# An antibody Fv against a probable Bacteroidota thioesterase

The starting design was an antibody Fv modelled across the strands and adjoining loops of a probable thioesterase from Bacteroidota.

Target sequence: MKKSTYSFRVRYGETDKMGVVYHANYAQYLELGRTEWLRNIGFSYKWMEDNNIILPVINLNINYKKSAYYDDELCVVTKLKKLPTYRIEFYYEIRNNSGEILVTAETTLVFINNETKKLMKAPNYLLEKLKE

Starting design: VH: EVQLLESGGGLVQPGGSLRLSCAASGFTISDYTMSWVRQAPGKGLEWVSAIYGVRDRTYYADSVKGRFTISRDNSKNTLYLQMNSLRAEDTAVYYCAKSEFGSLGFDFWGQGTLVTVSS VL: DIQMTQSPSSLSASVGDRVTITCRASQSIIFMVNWYQQKPGKAPKLLIYAADDLQSGVPSRFSGSGSGTDFTLTISSLQPEDFATYYCQQSYNNKTTFGQGTKVEIK

The two are predicted to dock like this:
Amino acid sequence: MKKSTYSFRVRYGETDKMGVVYHANYAQYLELGRTEWLRNIGFSYKWMEDNNIILPVINLNINYKKSAYYDDELCVVTKLKKLPTYRIEFYYEIRNNSGEILVTAETTLVFINNETKKLMKAPNYLLEKLKE
Amino acid sequence: EVQLLESGGGLVQPGGSLRLSCAASGFTISDYTMSWVRQAPGKGLEWVSAIYGVRDRTYYADSVKGRFTISRDNSKNTLYLQMNSLRAEDTAVYYCAKSEFGSLGFDFWGQGTLVTVSS
Amino acid sequence: DIQMTQSPSSLSASVGDRVTITCRASQSIIFMVNWYQQKPGKAPKLLIYAADDLQSGVPSRFSGSGSGTDFTLTISSLQPEDFATYYCQQSYNNKTTFGQGTKVEIK
């Protein structure tokens, strides 16, 4: 399945006074990875916005293995779990720049028509991009 | 060019100690995860220990924890494995291996050094 | 610890055969599996990382698949140089483990 890698540096505001990344901020790092994944396949948030599609998270699972610290370089790897249906599901891993695994995670998102507020199938545009 | 050269293997009696070295060239070992992987004669691969470049965190297989210590000397670009309280089941070829960033796959291996623990 | 169980432990095949080796993890490791080839007297060689990514310089007849607990290494058309022992490895934990190996022999 399609995979995307995104690297970033931990900012001071993401850490506690010991310099440790606060656990809630890892959810934002997962979002960075997912956003990059969508961008890399050409299925942007702008395209979804123009087509009245929203993509809310309905489930988030994070497994914390080791801490990250202020000014660490981290890498989030985002991988599609399976072909989308009414849901799109991602796996994630976050590593520091030596390759030590810090976090593994999973998210489930659903496709919603923003006008009707009802569930919809994954757009054919997305499914065609995944075949490429 | 990446190279890993293990040394320090040999014959040792049960309960003895041995220190293995792995001289690295072509990369800076402090930037990567370094591991020891062993293989008993005619058997499969067994990961032994790793040291991670960031903060020098160390990890050990349960079979060696408390007896083996992984370390490195960054000024010499050299990885070490101190093996204490050796047992017959520690007899193996010991490989030094480098992980590729982002995958934890061992993309470079040394040639191995044989450790024989025999009474 | 995460146990990695390979199947089969050995197999016999002819040049040109499609070979499939499986690896099962004792818990979900998402996609964090690597595959290695080892020939007698040599160090292992990385083939596949992250379940399905081909290492640089590895022939395209090698492929990986799977996620969660079940993973597969496939050789689409076996060549004479592919007779070797193959290992899977989980990289989900910082305490990595290998499968027990699968020996591929000439028929």

All structures and binding outcomes here were predicted computationally rather than measured. Residues are numbered sequentially along each chain, not by an antibody scheme.

The heavy chain gathered around the target loop running from Asn97 to Ile101. Its Thr33 and Val54 hydrogen-bonded to target Ser98, its Tyr52 lay against Gly99 and Glu100, and its Arg55 and Arg57 formed salt bridges with Asp72 and Glu100, respectively.

The light chain covered the neighbouring strands, with its Ile30, Phe31 and Met32 spread over a surface that included target Val77, Tyr91, Glu93 and Thr104. Its Asp52 and Asp53 paired with target lysines, while its CDR-L3 reached Lys65, Ile101 and Thr104.

## Heavy-chain L104V

The heavy-chain L104V change did not appreciably alter the predicted affinity for the target. In CDR-H3, Leu104 had rested against target Arg95, whereas the shorter valine made no lasting contact. That packing apparently contributed little, and the starting design remained the running best.

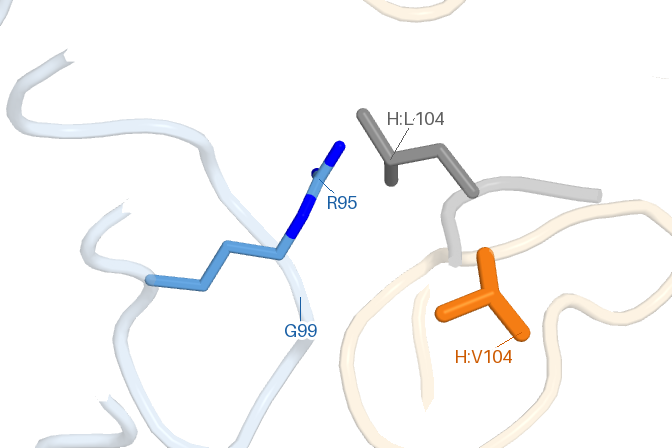
Heavy-chain L104V near target Arg95 and Gly99, with the old side chain in gray, the new one in orange and target residues in blue. The close-ups each come from a single predicted structure, whose polar contacts are dashed; a bond that most other predictions lack is treated as absent in the text.

## Heavy-chain S103E/light-chain Y92H

In summary, heavy-chain S103E/light-chain Y92H was a large predicted setback. Heavy-chain Ser103 had only grazed target Arg95, but light-chain Tyr92, in CDR-L3, had packed against target Lys65 and Thr104 and hydrogen-bonded to the latter. The variant could not be placed reliably on the target and was dropped. Histidine lacks tyrosine's reach and hydroxyl, although the new glutamate could also have been responsible.

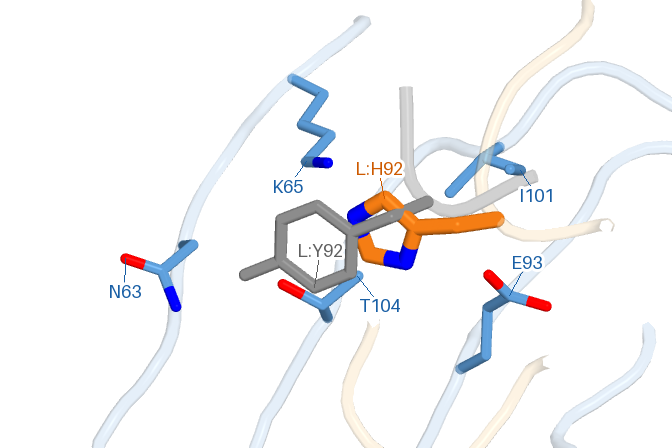
Light-chain Y92H with target Asn63, Lys65, Glu93, Ile101 and Thr104.

## Light-chain Y92N

With light-chain Y92N included, the binder was expected to underperform the running best by a wide margin. Asparagine merely brushed target Lys65, Ile101 and Thr104, giving up the tyrosine's packing and hydrogen bond. Light-chain Phe31 and Met32 also lost their packing on target Glu93 and Ile101, respectively, while heavy-chain Val54 picked up Asn97. This isolated change suggested that the large ring both filled its own site and steadied neighbouring contacts. Tyrosine was retained.

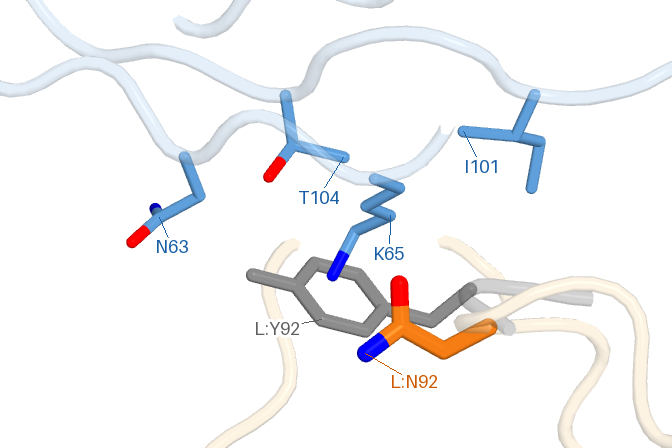
Light-chain Y92N with target Asn63, Lys65, Ile101 and Thr104.

## Light-chain I30M

Given light-chain I30M, the variant was expected to surpass the running best in binding the target. Isoleucine and methionine at this CDR-L1 position both packed against target Tyr91 and Thr104, so the contacts did not explain the gain. A flexible, unbranched side chain may have settled more easily on those strand residues in this design. The variant became the running best.

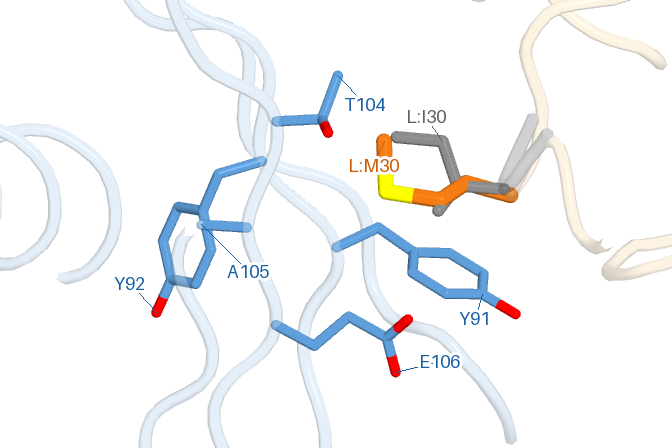
Light-chain I30M with target Tyr91, Tyr92, Thr104, Ala105 and Glu106.

## Heavy-chain Y32S

Predicted binding, given heavy-chain Y32S, stayed about level. Tyr32 in CDR-H1 had been at the fringe of target Ser98, and serine made no persistent contact. A backbone hydrogen bond from heavy-chain Gly53 to Ser98 also disappeared without evident cost. This ring seemed peripheral to recognition, and the change was not kept.

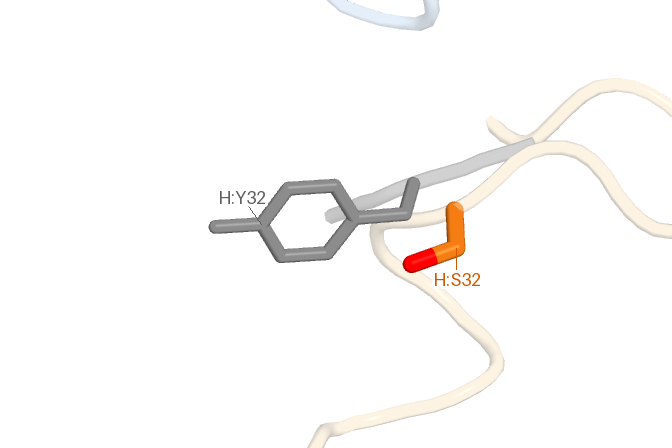
Heavy-chain Y32S, with no target residue close enough to be drawn.

## Light-chain N94L

For the light-chain N94L variant, the interface was predicted to bind far worse. Asn94 in CDR-L3 had packed against target Ile101 and hydrogen-bonded to its backbone. With leucine, no dependable bound arrangement emerged. Leucine is similar in size but has no amide, so it may have left a target backbone group without a partner. Asparagine stayed.

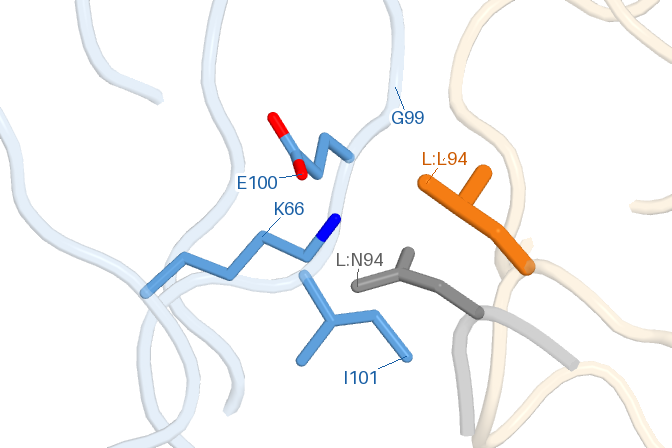
Light-chain N94L with target Lys66, Gly99, Glu100 and Ile101.

## Heavy-chain Y52K

The heavy-chain Y52K change sharply decreased the predicted affinity. The CDR-H2 tyrosine had lain along target Ser98, Gly99 and Glu100, whereas lysine packed only on Glu100 and formed no salt bridge despite its opposite charge. Glycine leaves the backbone exposed, and a flat ring probably covered this stretch better than a narrow, flexible chain. The variant was set aside.

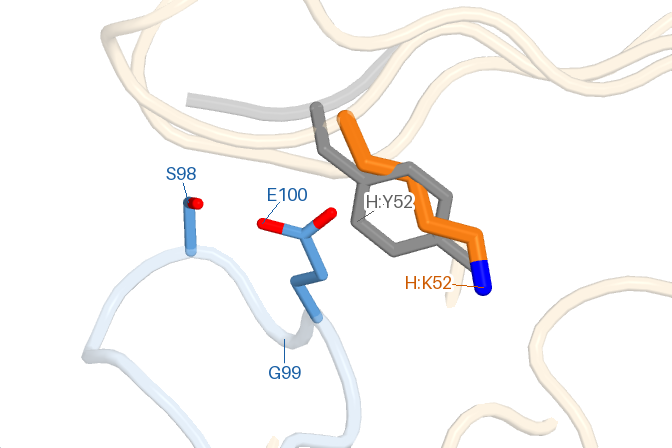
Heavy-chain Y52K with target Ser98, Gly99 and Glu100.

## Light-chain M30E/Y92V

Light-chain M30E/Y92V amounted to a severe setback in predicted binding. Met30 had packed on target Tyr91 and Thr104, and light-chain Tyr92 on target Lys65 and Thr104, but the variant's position on the target was uncertain. Glutamate brought charge to a packing site, while valine removed the ring and its hydrogen-bonding hydroxyl. Either could have caused the decline, and neither was carried forward.

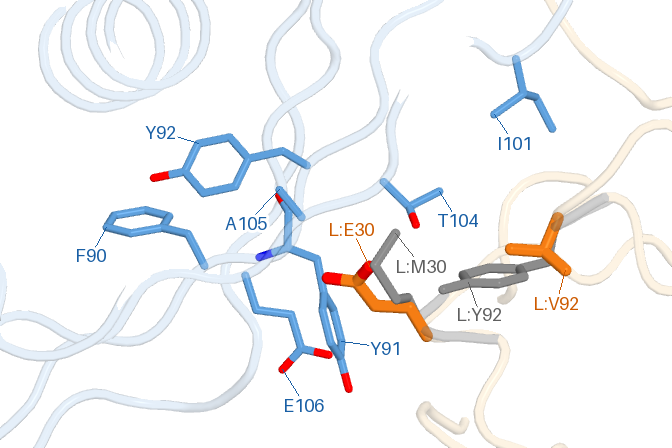
Light-chain M30E/Y92V, laid onto the earlier design's pose, with target residues including Tyr91, Ile101, Thr104 and Glu106.

## Heavy-chain F101W/light-chain M30G

Carrying heavy-chain F101W/light-chain M30G, the binder was expected to underperform the running best. In CDR-H3, Phe101 had packed on target Cys75, Asn97 and Gly99. Tryptophan kept Cys75 and Asn97, traded Gly99 for Glu73 and Ser98, and hydrogen-bonded to the backbone of Asn96 and Asn97. Light-chain Gly30, however, scarcely reached target Tyr91 and no longer covered Thr104. That lost packing may have outweighed the new bonds, but the effects could not be separated, and both changes were discarded.

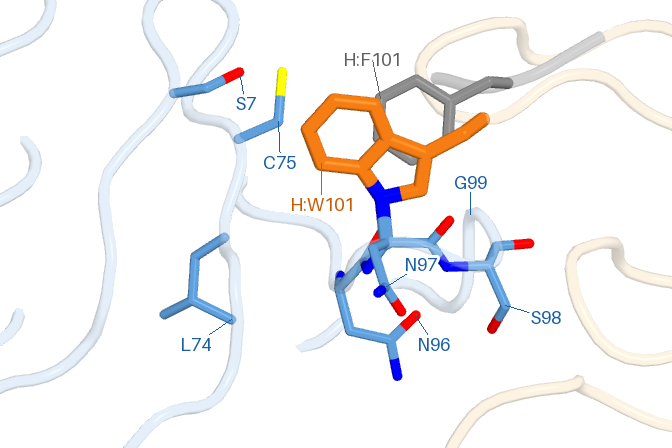
Heavy-chain F101W with target residues including Cys75, Asn96, Asn97, Ser98 and Gly99.

## Heavy-chain T33G/G53A

With heavy-chain T33G/G53A, the variant was expected to bind the target better than the running best. In CDR-H1, Thr33 had hydrogen-bonded to the backbone of target Ser98, and glycine made a bond to the same residue through its own backbone. In CDR-H2, Gly53 had also bonded to Ser98, whereas alanine only skimmed it. Farther away, light-chain Met32 gained packing on target Thr104, and light-chain Ser91 gained a backbone hydrogen bond to Arg95.

Redistributing bulk beside Ser98 may have let the whole Fv seat more favorably, though neither change was tested alone. Both joined light-chain I30M in the new running best.

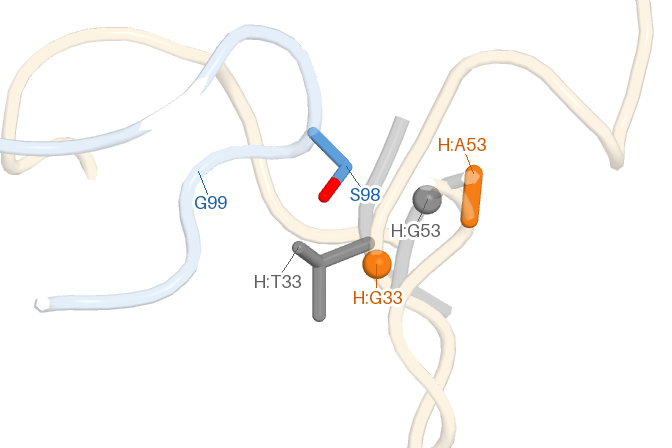
Heavy-chain T33G/G53A with target Ser98 and Gly99.

## Heavy-chain L104V alongside T33G/G53A

Modelled binding, given heavy-chain L104V in this background, held roughly steady. This time leucine had no regular target contact and valine packed on Arg95, the reverse of the earlier comparison. Light-chain Phe31, Ala50 and Asp52 meanwhile lost their contacts with target Lys3. Packing on Arg95 had now come and gone with little consequence, and leucine was retained.

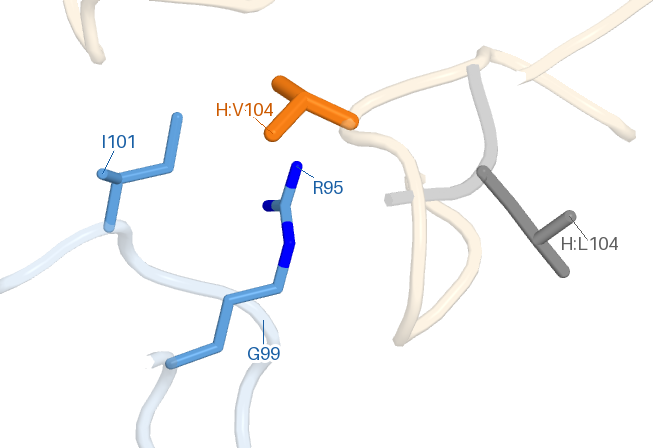
Heavy-chain L104V with target Arg95, Gly99 and Ile101, the old binder laid onto the new pose.

## Light-chain M30I

For the light-chain M30I variant, the interface was predicted to bind much as before. The restored isoleucine packed on target Tyr91 and Thr104 just as methionine had, although heavy-chain Phe101 lost target Asn96 and light-chain Met32 lost Thr104. Methionine's earlier advantage thus seemed to depend on the background, with either hydrophobic residue serving here. Methionine stayed in the running best.

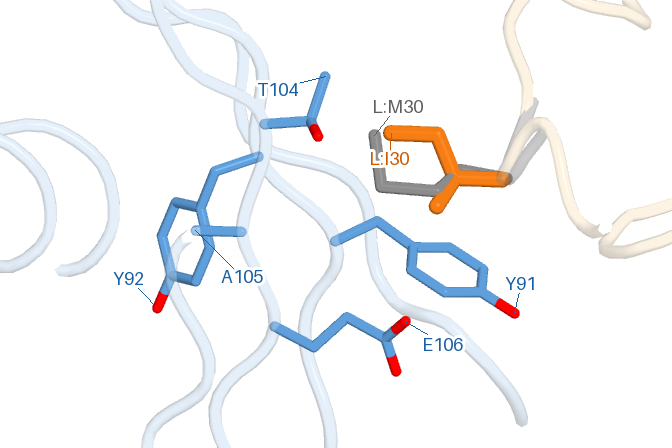
Light-chain M30I with target Tyr91, Tyr92, Thr104, Ala105 and Glu106.

## Heavy-chain L104V/light-chain T96Y

The heavy-chain L104V/light-chain T96Y changes left the computed affinity essentially unaltered. Valine again reached target Arg95 where leucine had not. In CDR-L3, Thr96 had made no stable contact, and the much larger tyrosine only brushed target Gly99, apparently finding little to pack against. Light-chain Phe31 and Asp52 lost their contacts with target Lys3, and light-chain Ser91 lost its bond to Arg95. Neither change was adopted.

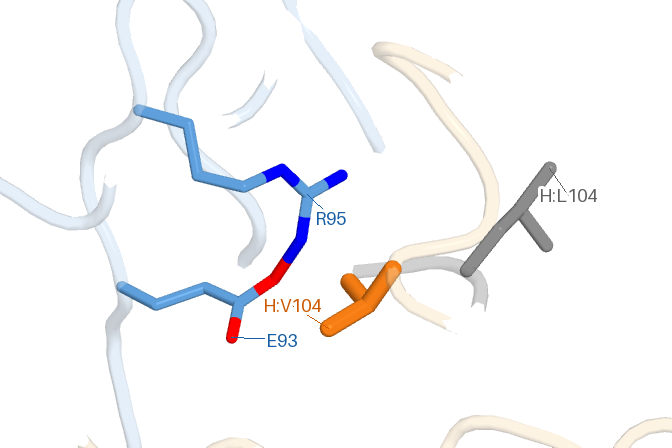
Heavy-chain L104V with target Glu93 and Arg95.

## Heavy-chain D31E/F101L

Taken together, heavy-chain D31E/F101L was predicted to be about neutral. At position 31 in CDR-H1, both acidic side chains hovered at the edge of target Asn97 and Ser98. Phe101 had packed on target Cys75, Asn96 and Asn97, while leucine packed on Ser98 instead. The salt bridge from light-chain Asp52 to target Lys3 was also lost. At least in this pairing, an aromatic ring at heavy-chain position 101 appeared dispensable. The running best was unchanged.

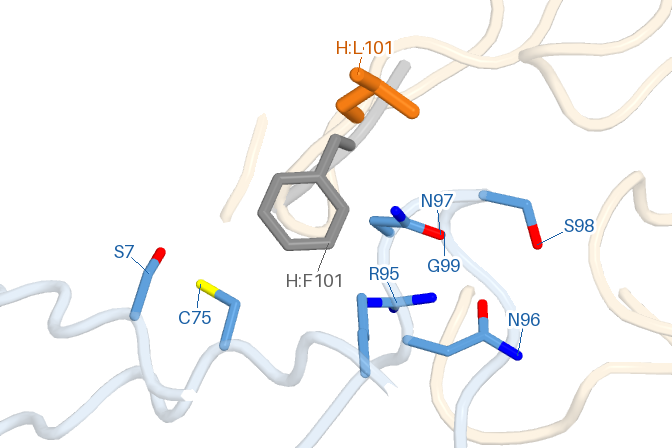
Heavy-chain F101L with target residues including Cys75, Asn96, Asn97 and Ser98.

## Light-chain A51K/Y92D

With light-chain A51K/Y92D present, the binder was expected to lag far behind the running best. In CDR-L2, Ala51 had lightly touched target Lys79, and lysine made similarly faint contact with Lys81. At light-chain position 92, aspartate lost the tyrosine's packing and hydrogen bond and formed no salt bridge with nearby target Lys65.

Light-chain Met30 gained packing on target Glu106, and light-chain Asp53 a salt bridge with Lys79. Against this, heavy-chain Phe101 lost target Asn96, light-chain Phe31 lost Lys3, and light-chain Met32 lost Ile101. The resemblance to Y92N pointed to the missing ring, although placing a lysine near target lysines may have contributed. Both changes were rejected.

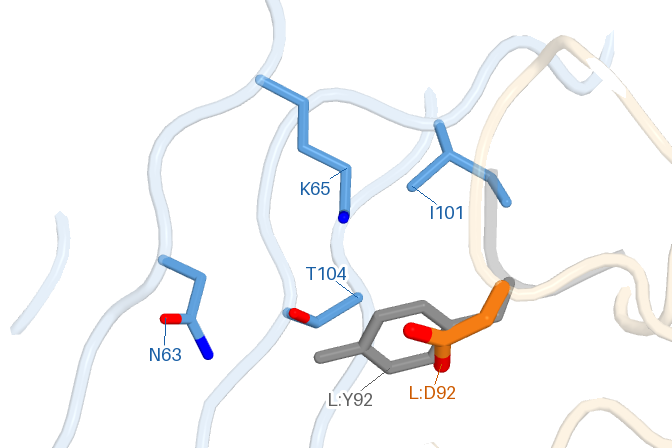
Light-chain Y92D with target Asn63, Lys65, Ile101 and Thr104.

## Light-chain D52P

Given light-chain D52P, the variant was expected to fall far short of the running best. Asp52 in CDR-L2 had formed salt bridges with target Lys3 and Lys79 and hydrogen-bonded to the backbone of Met1. The proline variant yielded no trustworthy complex and was not kept. Since other variants had shed the Lys3 bridge at little cost, likelier causes were the loss of the Lys79 and Met1 interactions or distortion of the loop by proline's rigid backbone.

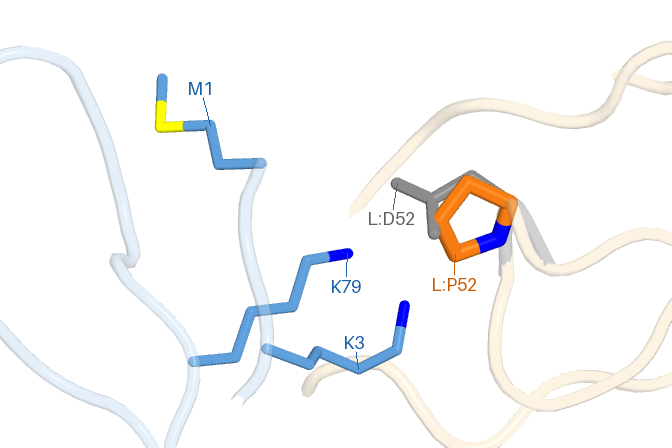
Light-chain D52P, laid onto the earlier design's pose, with target Met1, Lys3 and Lys79.

## The resulting design

The best design overall combined heavy-chain T33G/G53A with light-chain I30M. It was predicted to bind far better than the starting design, and its interface was modelled with confidence.

Final design: VH: EVQLLESGGGLVQPGGSLRLSCAASGFTISDYGMSWVRQAPGKGLEWVSAIYAVRDRTYYADSVKGRFTISRDNSKNTLYLQMNSLRAEDTAVYYCAKSEFGSLGFDFWGQGTLVTVSS VL: DIQMTQSPSSLSASVGDRVTITCRASQSIMFMVNWYQQKPGKAPKLLIYAADDLQSGVPSRFSGSGSGTDFTLTISSLQPEDFATYYCQQSYNNKTTFGQGTKVEIK

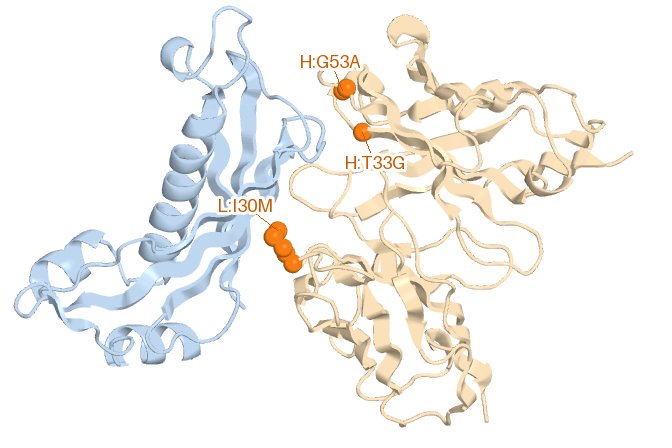
The whole final complex, with the target in pale blue, the binder in pale orange and the side chains that differ from the start as orange spheres.

## What the predictions favored

The predictions favored tyrosine at heavy-chain position 52, along target Ser98 to Glu100, and at light-chain position 92, against target Lys65 and Thor104's strand surface. They also favored a hydrogen-bonding amide at light-chain position 94 for the backbone of target Ile101, and aspartate at light-chain position 52 beside target Lys79. Light-chain position 30 suited methionine or isoleucine over target Tyr91 and Thr104, and heavy-chain Gly33 with Ala53 was the preferred pair beside Ser98. The salt bridges of heavy-chain Arg55 and Arg57 were present in both the starting and final designs, but their importance was not tested.

Heavy-chain positions 31, 32, 101 and 104 and light-chain position 96 tolerated some substitution without a predicted gain. The predictions argued against replacing either central tyrosine with a smaller or charged residue, exchanging light-chain Asn94 for a hydrophobe, or putting proline at light-chain position 52. Glycine and glutamate at light-chain position 30 were also suspect, though each was tried only alongside another change.